Researcher: A phenylalanine sits on a loop beside the helices of our site. The target is a mycobacterial anti-sigma factor antagonist, and the binder is a nanobody, numbered sequentially along its chain.

Target: MDGQLCTENWVGRVAVVAASGDLDMLTAPQLRDAVQAALAKDPTGLIVDLTSVEFLGSAGMQVLMETHNQTDGAQTRFAVVADGPATSRPLKITGIADLIDLFSSLDDALGNLTA

Starting binder: QVQLQESGGGLVQAGGSLRLSCAASGSDFLILAAGWYRQAPGKEREFVAGIDLANSTDYADSVKGRFTISRDNAKNTVYLQMNSLKPEDTAVYYCAVEVVVFYRGRGIGLDRDTYWGQGTQVTVSS

Co-folded model of the target and the binder:
Amino acid sequence: MDGQLCTENWVGRVAVVAASGDLDMLTAPQLRDAVQAALAKDPTGLIVDLTSVEFLGSAGMQVLMETHNQTDGAQTRFAVVADGPATSRPLKITGIADLIDLFSSLDDALGNLTA
Amino acid sequence: QVQLQESGGGLVQAGGSLRLSCAASGSDFLILAAGWYRQAPGKEREFVAGIDLANSTDYADSVKGRFTISRDNAKNTVYLQMNSLKPEDTAVYYCAVEVVVFYRGRGIGLDRDTYWGQGTQVTVSS
Repeated sequence: MDGQLCTENWVGRVAVVAASGDLDMLTAPQLRDAVQAALAKDPTGLIVDLTSVEFLGSAGMQVLMETHNQTDGAQTRFAVVADGPATSRPLKITGIADLIDLFSSLDDALGNLTA
Repeated sequence: QVQLQESGGGLVQAGGSLRLSCAASGSDFLILAAGWYRQAPGKEREFVAGIDLANSTDYADSVKGRFTISRDNAKNTVYLQMNSLKPEDTAVYYCAVEVVVFYRGRGIGLDRDTYWGQGTQVTVSS
């Protein structure tokens, strides 16, 4: 079932959007919608947590780059949590990891965005 | 397996405008960088404009201020807006894209490759 892919949680004024399963053309729109819903609530930070993602395809990466472009120079800071062969490795190989704030754990990302 | 389809070339009078398009299609891929190159008869292919993943752009000096490169990631399409065209802009224009193609069937695999369009003729009459 390609239904509920994403959850939204908050740590103070930082929104955490956690995704799971595959991020491909069929499912990336759910992540995009979740990110936009979180941003509409005016967070001081937004974390996209990919820890439970099993495949990060081009459609998912496009959502991350759109989010980066939307938040770059804005008041909301954006970070991504990824540590594994399905997520952080493709992000590094594509060069996206050099453009976004990438952390290996949610605690590290939260520490950075709330400091 | 990425295919490129270029469009938008043709004949135009000096001072006119054209918009070239380069649409990429295929299986799961991401465009890392794209550019336009041109080749006039008897000359070497030369860089015209480029755009990277972060939307940073670069232009040949001869086209700065007249040409604008852009990309639409939702459509996997790269554009070249050409304004204030001059006879010396007459050339075959080529789109080039650097992509990463994603595979699942052999684990998580990534191929990086460069694809070129077939070229589209732009002719600027005086």

Modeller: That is the target's Phe55. The structures and binding outcomes here are all computed, and none has been measured.

Researcher: What does L53F+R104E do to binding?

Modeller: It is predicted to impair it. In the baseline, our best design so far, CDR2's Leu53 rests against target Met65, Ile96 and Leu99, while CDR3's Arg104 forms salt bridges with target Asp22 and Asp24 and touches Phe55. The variant has no reliable pose. Glutamate could repel the aspartates, but the two changes can't be judged separately.

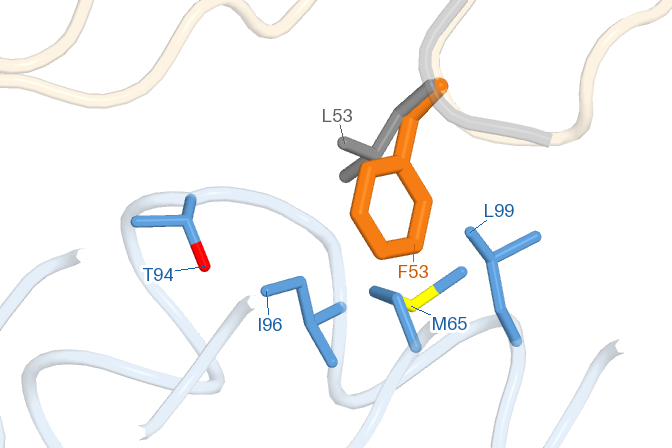
L53F, laid onto the earlier design's pose, near Met65, Thr94, Ile96 and Leu99, with the old side chain gray, the new one orange and target residues blue. Each close-up shows one of several predicted models, with close polar atoms joined by dashes; only those that persist from model to model count as bonds in the text.

Researcher: With A54Y+R104Q, is the complex more or less stable?

Modeller: Less stable, by prediction, and again the pose is uncertain. Tyrosine adds bulk where the binder's Ala54 meets target Leu99, and glutamine removes the charge facing the aspartates. Either could be responsible.

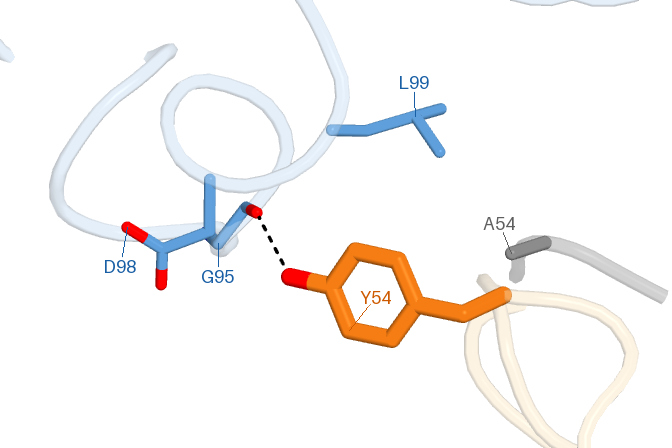
A54Y with the target's Gly95, Asp98 and Leu99.

Researcher: How does L32I stack up against the baseline?

Modeller: Ahead in predicted binding, so it becomes the baseline. In CDR1, Leu32 lies against target Thr94, whereas isoleucine only grazes it, and the binder's Leu30 loses touch with target Met61. The contacts don't explain the gain.

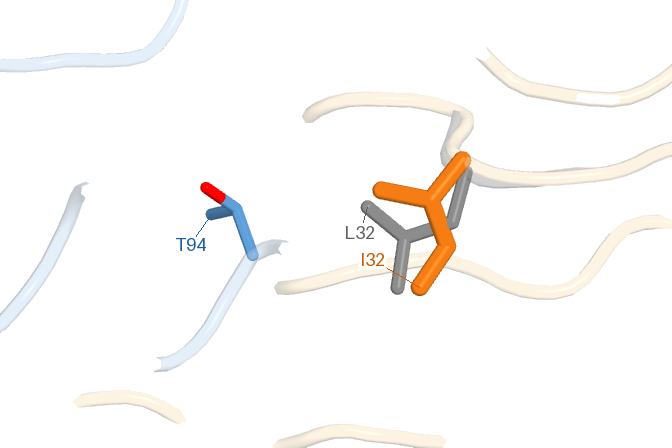
L32I beside the target's Thr94.

Researcher: Is R104H a stronger binder, a weaker one, or no different?

Modeller: A weaker one, as modelled. Both of arginine's salt bridges disappear, and histidine just brushes target Phe55. Being shorter and mostly uncharged, it is probably a poor partner for the acidic pair.

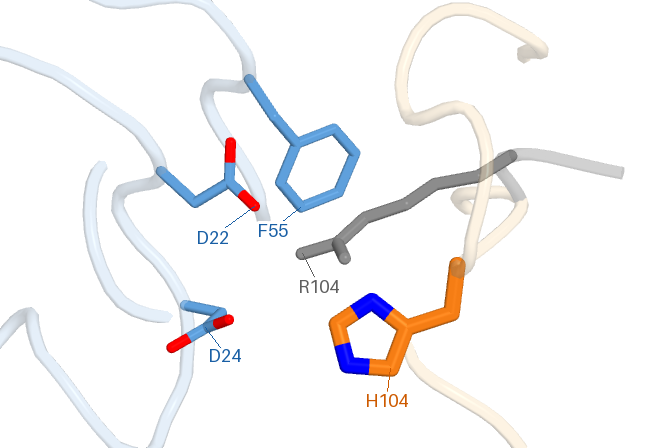
R104H with the target's Asp22, Asp24 and Phe55.

Researcher: Does R104K weaken binding or not?

Modeller: Predicted binding is about equivalent, so Arg104 stays. Lysine keeps both salt bridges and the contact with target Phe55, and also lies against Asp22. That suggests the position needs a positive charge on a long side chain, which either residue supplies.

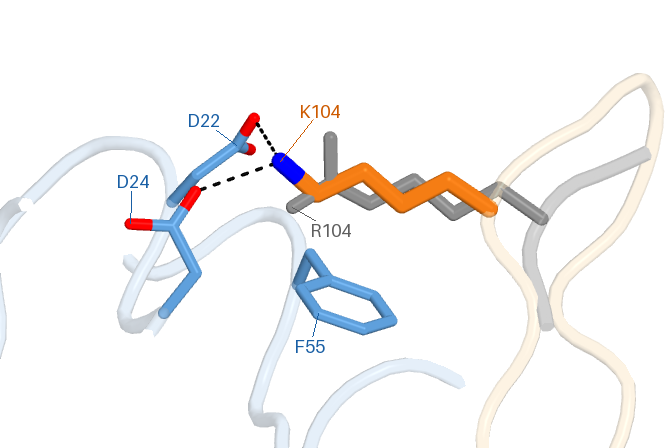
R104K with the target's Asp22, Asp24 and Phe55.

Researcher: What is the effect of F102H?

Modeller: Negative, in the prediction. CDR3's Phe102 covers target Gly57, Ser58 and Met61. With histidine there is no trustworthy pose to inspect, though a smaller, more polar ring may suit that surface less well.

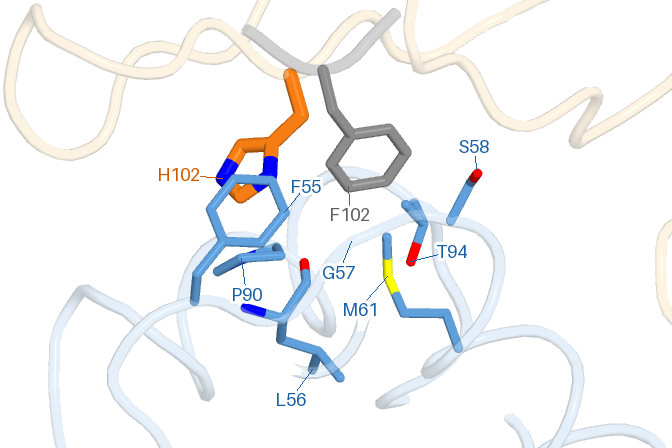
F102H among the target's Phe55, Leu56, Gly57, Ser58, Met61, Pro90 and Thr94.

Researcher: How does I108Q+L110I affect binding?

Modeller: It is predicted to enhance it, and both CDR3 changes carry forward. Ile108 touches only target Ala86. Glutamine keeps that contact, reaches Phe55 and hydrogen-bonds to the backbone of Leu56. Ile110 meets target Pro90 and Ile93, just as leucine does. The new contacts are glutamine's, but this variant alone can't divide the credit.

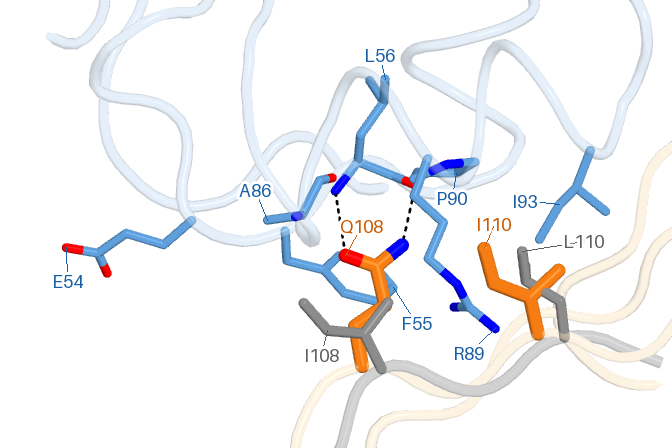
I108Q+L110I with the target's Glu54, Phe55, Leu56, Ala86, Arg89, Pro90 and Ile93.

Researcher: Would R112T make the complex more or less stable?

Modeller: Far less stable, according to the prediction. CDR3's Arg112 hydrogen-bonds to the backbone of target Ile93, while threonine makes no lasting contact and is probably too short. One bond may not account for so large a drop.

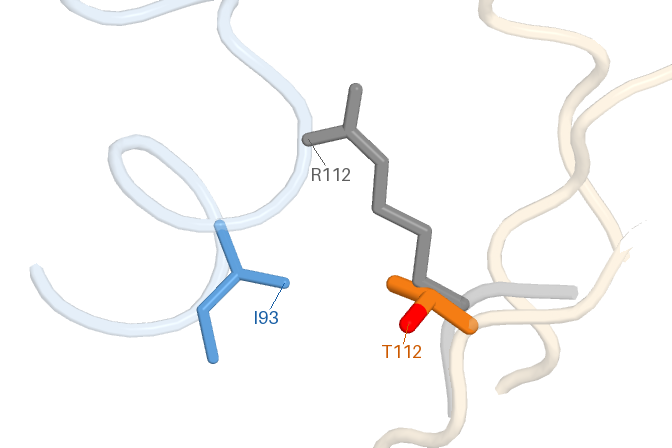
R112T near the target's Ile93.

Researcher: Where does L53I stand against the baseline?

Modeller: Roughly level in predicted binding, and Leu53 is retained. Both isomers sit against target Ile96 and Leu99, so this hydrophobic patch seems indifferent to where the side chain branches.

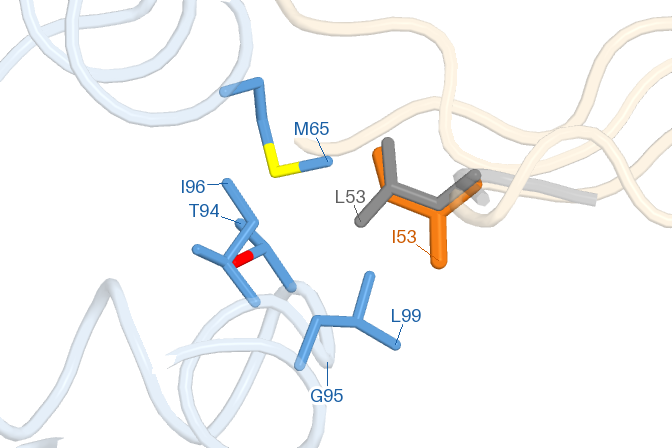
L53I with the target's Met65, Thr94, Gly95, Ile96 and Leu99.

Researcher: How would you class F102N: stronger, weaker or unchanged?

Modeller: Weaker, as computed. Phenylalanine now spans target Phe55, Gly57, Ser58 and Met61. Asparagine keeps only Phe55 and adds a hydrogen bond to the Leu56 backbone. CDR1 suffers too: Asp28 and Phe29 each lose a hydrogen bond to target Ser58, and Leu30 leaves Thr94. Taken with histidine, this suggests that a large nonpolar ring helps seat the binder.

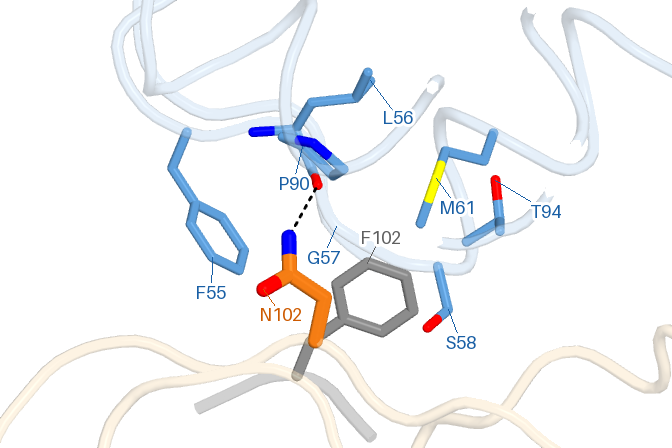
F102N among the target's Phe55, Leu56, Gly57, Ser58, Met61, Pro90 and Thr94.

Researcher: Can you tell me whether Q108I weakens or strengthens binding?

Modeller: It is expected to weaken it, so Gln108 stays. Isoleucine retains target Ala86 but gives up Phe55 and the hydrogen bond to Leu56. Since Ile110 is unchanged, this isolates a benefit from glutamine, plausibly because its amide can pair with the target's backbone.

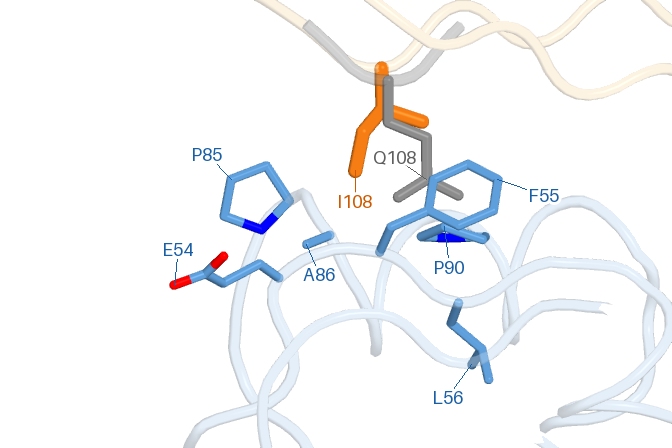
Q108I with the target's Glu54, Phe55, Leu56, Pro85, Ala86 and Pro90.

Researcher: And the effect of L30Y, briefly?

Modeller: Positive in the model, making it the new baseline. By now Leu30 touches only target Thr94. Tyrosine trades that for Ser58, Met61, Gln62 and Ile96, and the binder's Leu53 picks up target Gly95. The broad ring probably covers this helical face more fully.

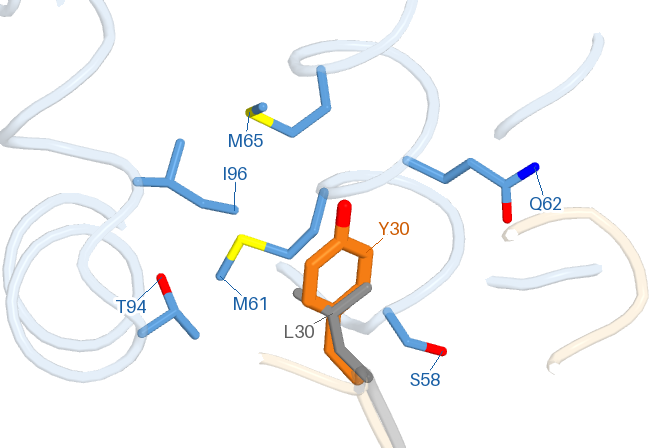
L30Y with the target's Ser58, Met61, Gln62, Met65, Thr94 and Ile96.

Researcher: What happens to binding with A54L?

Modeller: Predicted binding is impaired, so Ala54 remains. Leucine meets target Leu99 as alanine does and gains no other partner. The contacts show no clear cause, but a preference for a small residue would also fit the earlier variant containing tyrosine here.

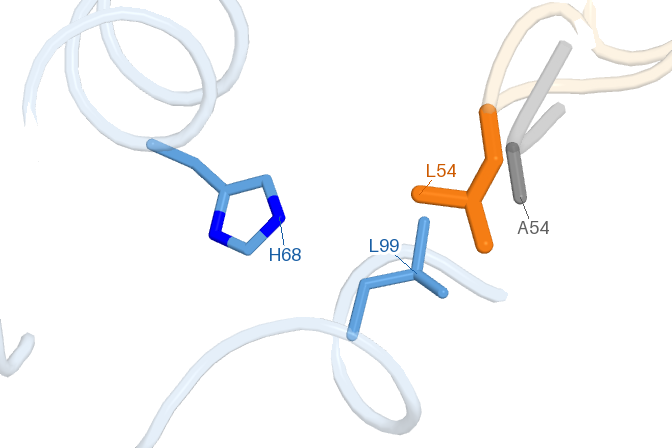
A54L near the target's His68 and Leu99.

Researcher: Is the complex more or less stable with F29S?

Modeller: About equally stable, as predicted, and Phe29 is kept. This CDR1 position hydrogen-bonds to target Ser58 through its own backbone. Serine does the same, which is presumably why losing the ring matters so little.

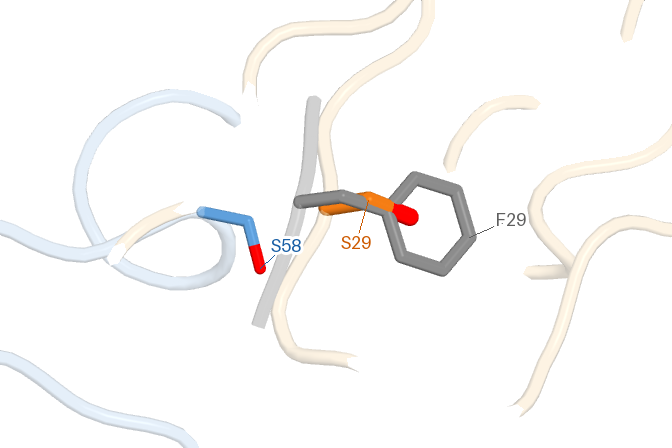
F29S beside the target's Ser58.

Researcher: How does I110A compare with the baseline?

Modeller: It comes out ahead in predicted binding and is kept. Ile110 now contacts target Arg89, Pro90 and Ile93. Alanine keeps only Pro90, but the binder's Phe102 gains target Thr94. Trimming the side chain may let CDR3 settle more comfortably against the target.

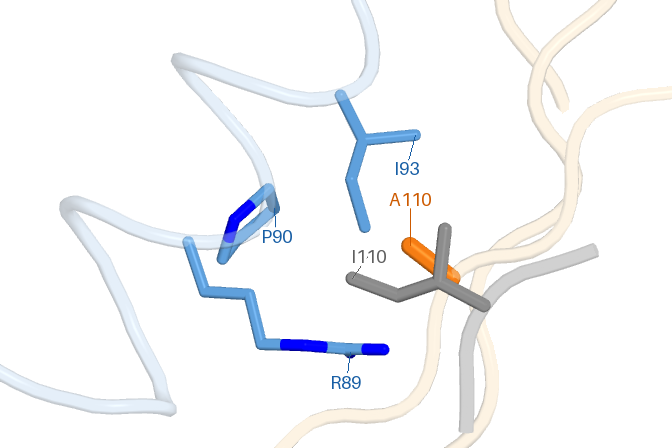
I110A with the target's Arg89, Pro90 and Ile93.

Researcher: Which design is best overall?

Modeller: That last variant, which is L30Y+L32I+I108Q+L110A relative to the start. Its predicted binding is far better than the starting binder's, and its modelled interface is confident.

Final binder: QVQLQESGGGLVQAGGSLRLSCAASGSDFYIIAAGWYRQAPGKEREFVAGIDLANSTDYADSVKGRFTISRDNAKNTVYLQMNSLKPEDTAVYYCAVEVVVFYRGRGQGADRDTYWGQGTQVTVSS

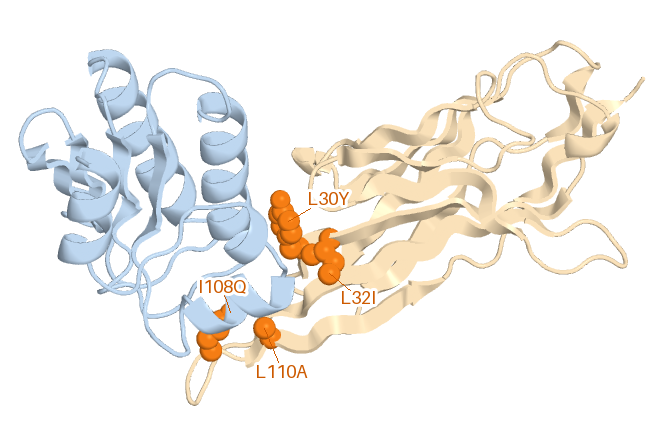
The whole final complex, with the target pale blue, the binder pale orange and the side chains that differ from the start as orange spheres.

Researcher: So what does this target want from a binder?

Modeller: The predictions favor aromatic rings over the region around its Ser58 and Met61, supplied by the binder's Phe102 and Tyr30. They favor arginine or lysine at binder position 104, facing target Asp22 and Asp24, and glutamine at 108 to bond with the target's Leu56 backbone. Arg112 is worth keeping, although its hydrogen bond is not evident in the final model.

Elsewhere on the binder, they favor isoleucine at 32, leucine or isoleucine at 53 against the target's hydrophobic patch, and alanine at 54 and 110. Asp28 and the backbone of position 29 bond to target Ser58, and the side chain at 29 seems dispensable. They argue against losing the positive charge at 104, putting smaller polar residues at 102, shortening 112, or adding bulk at 54 and 110.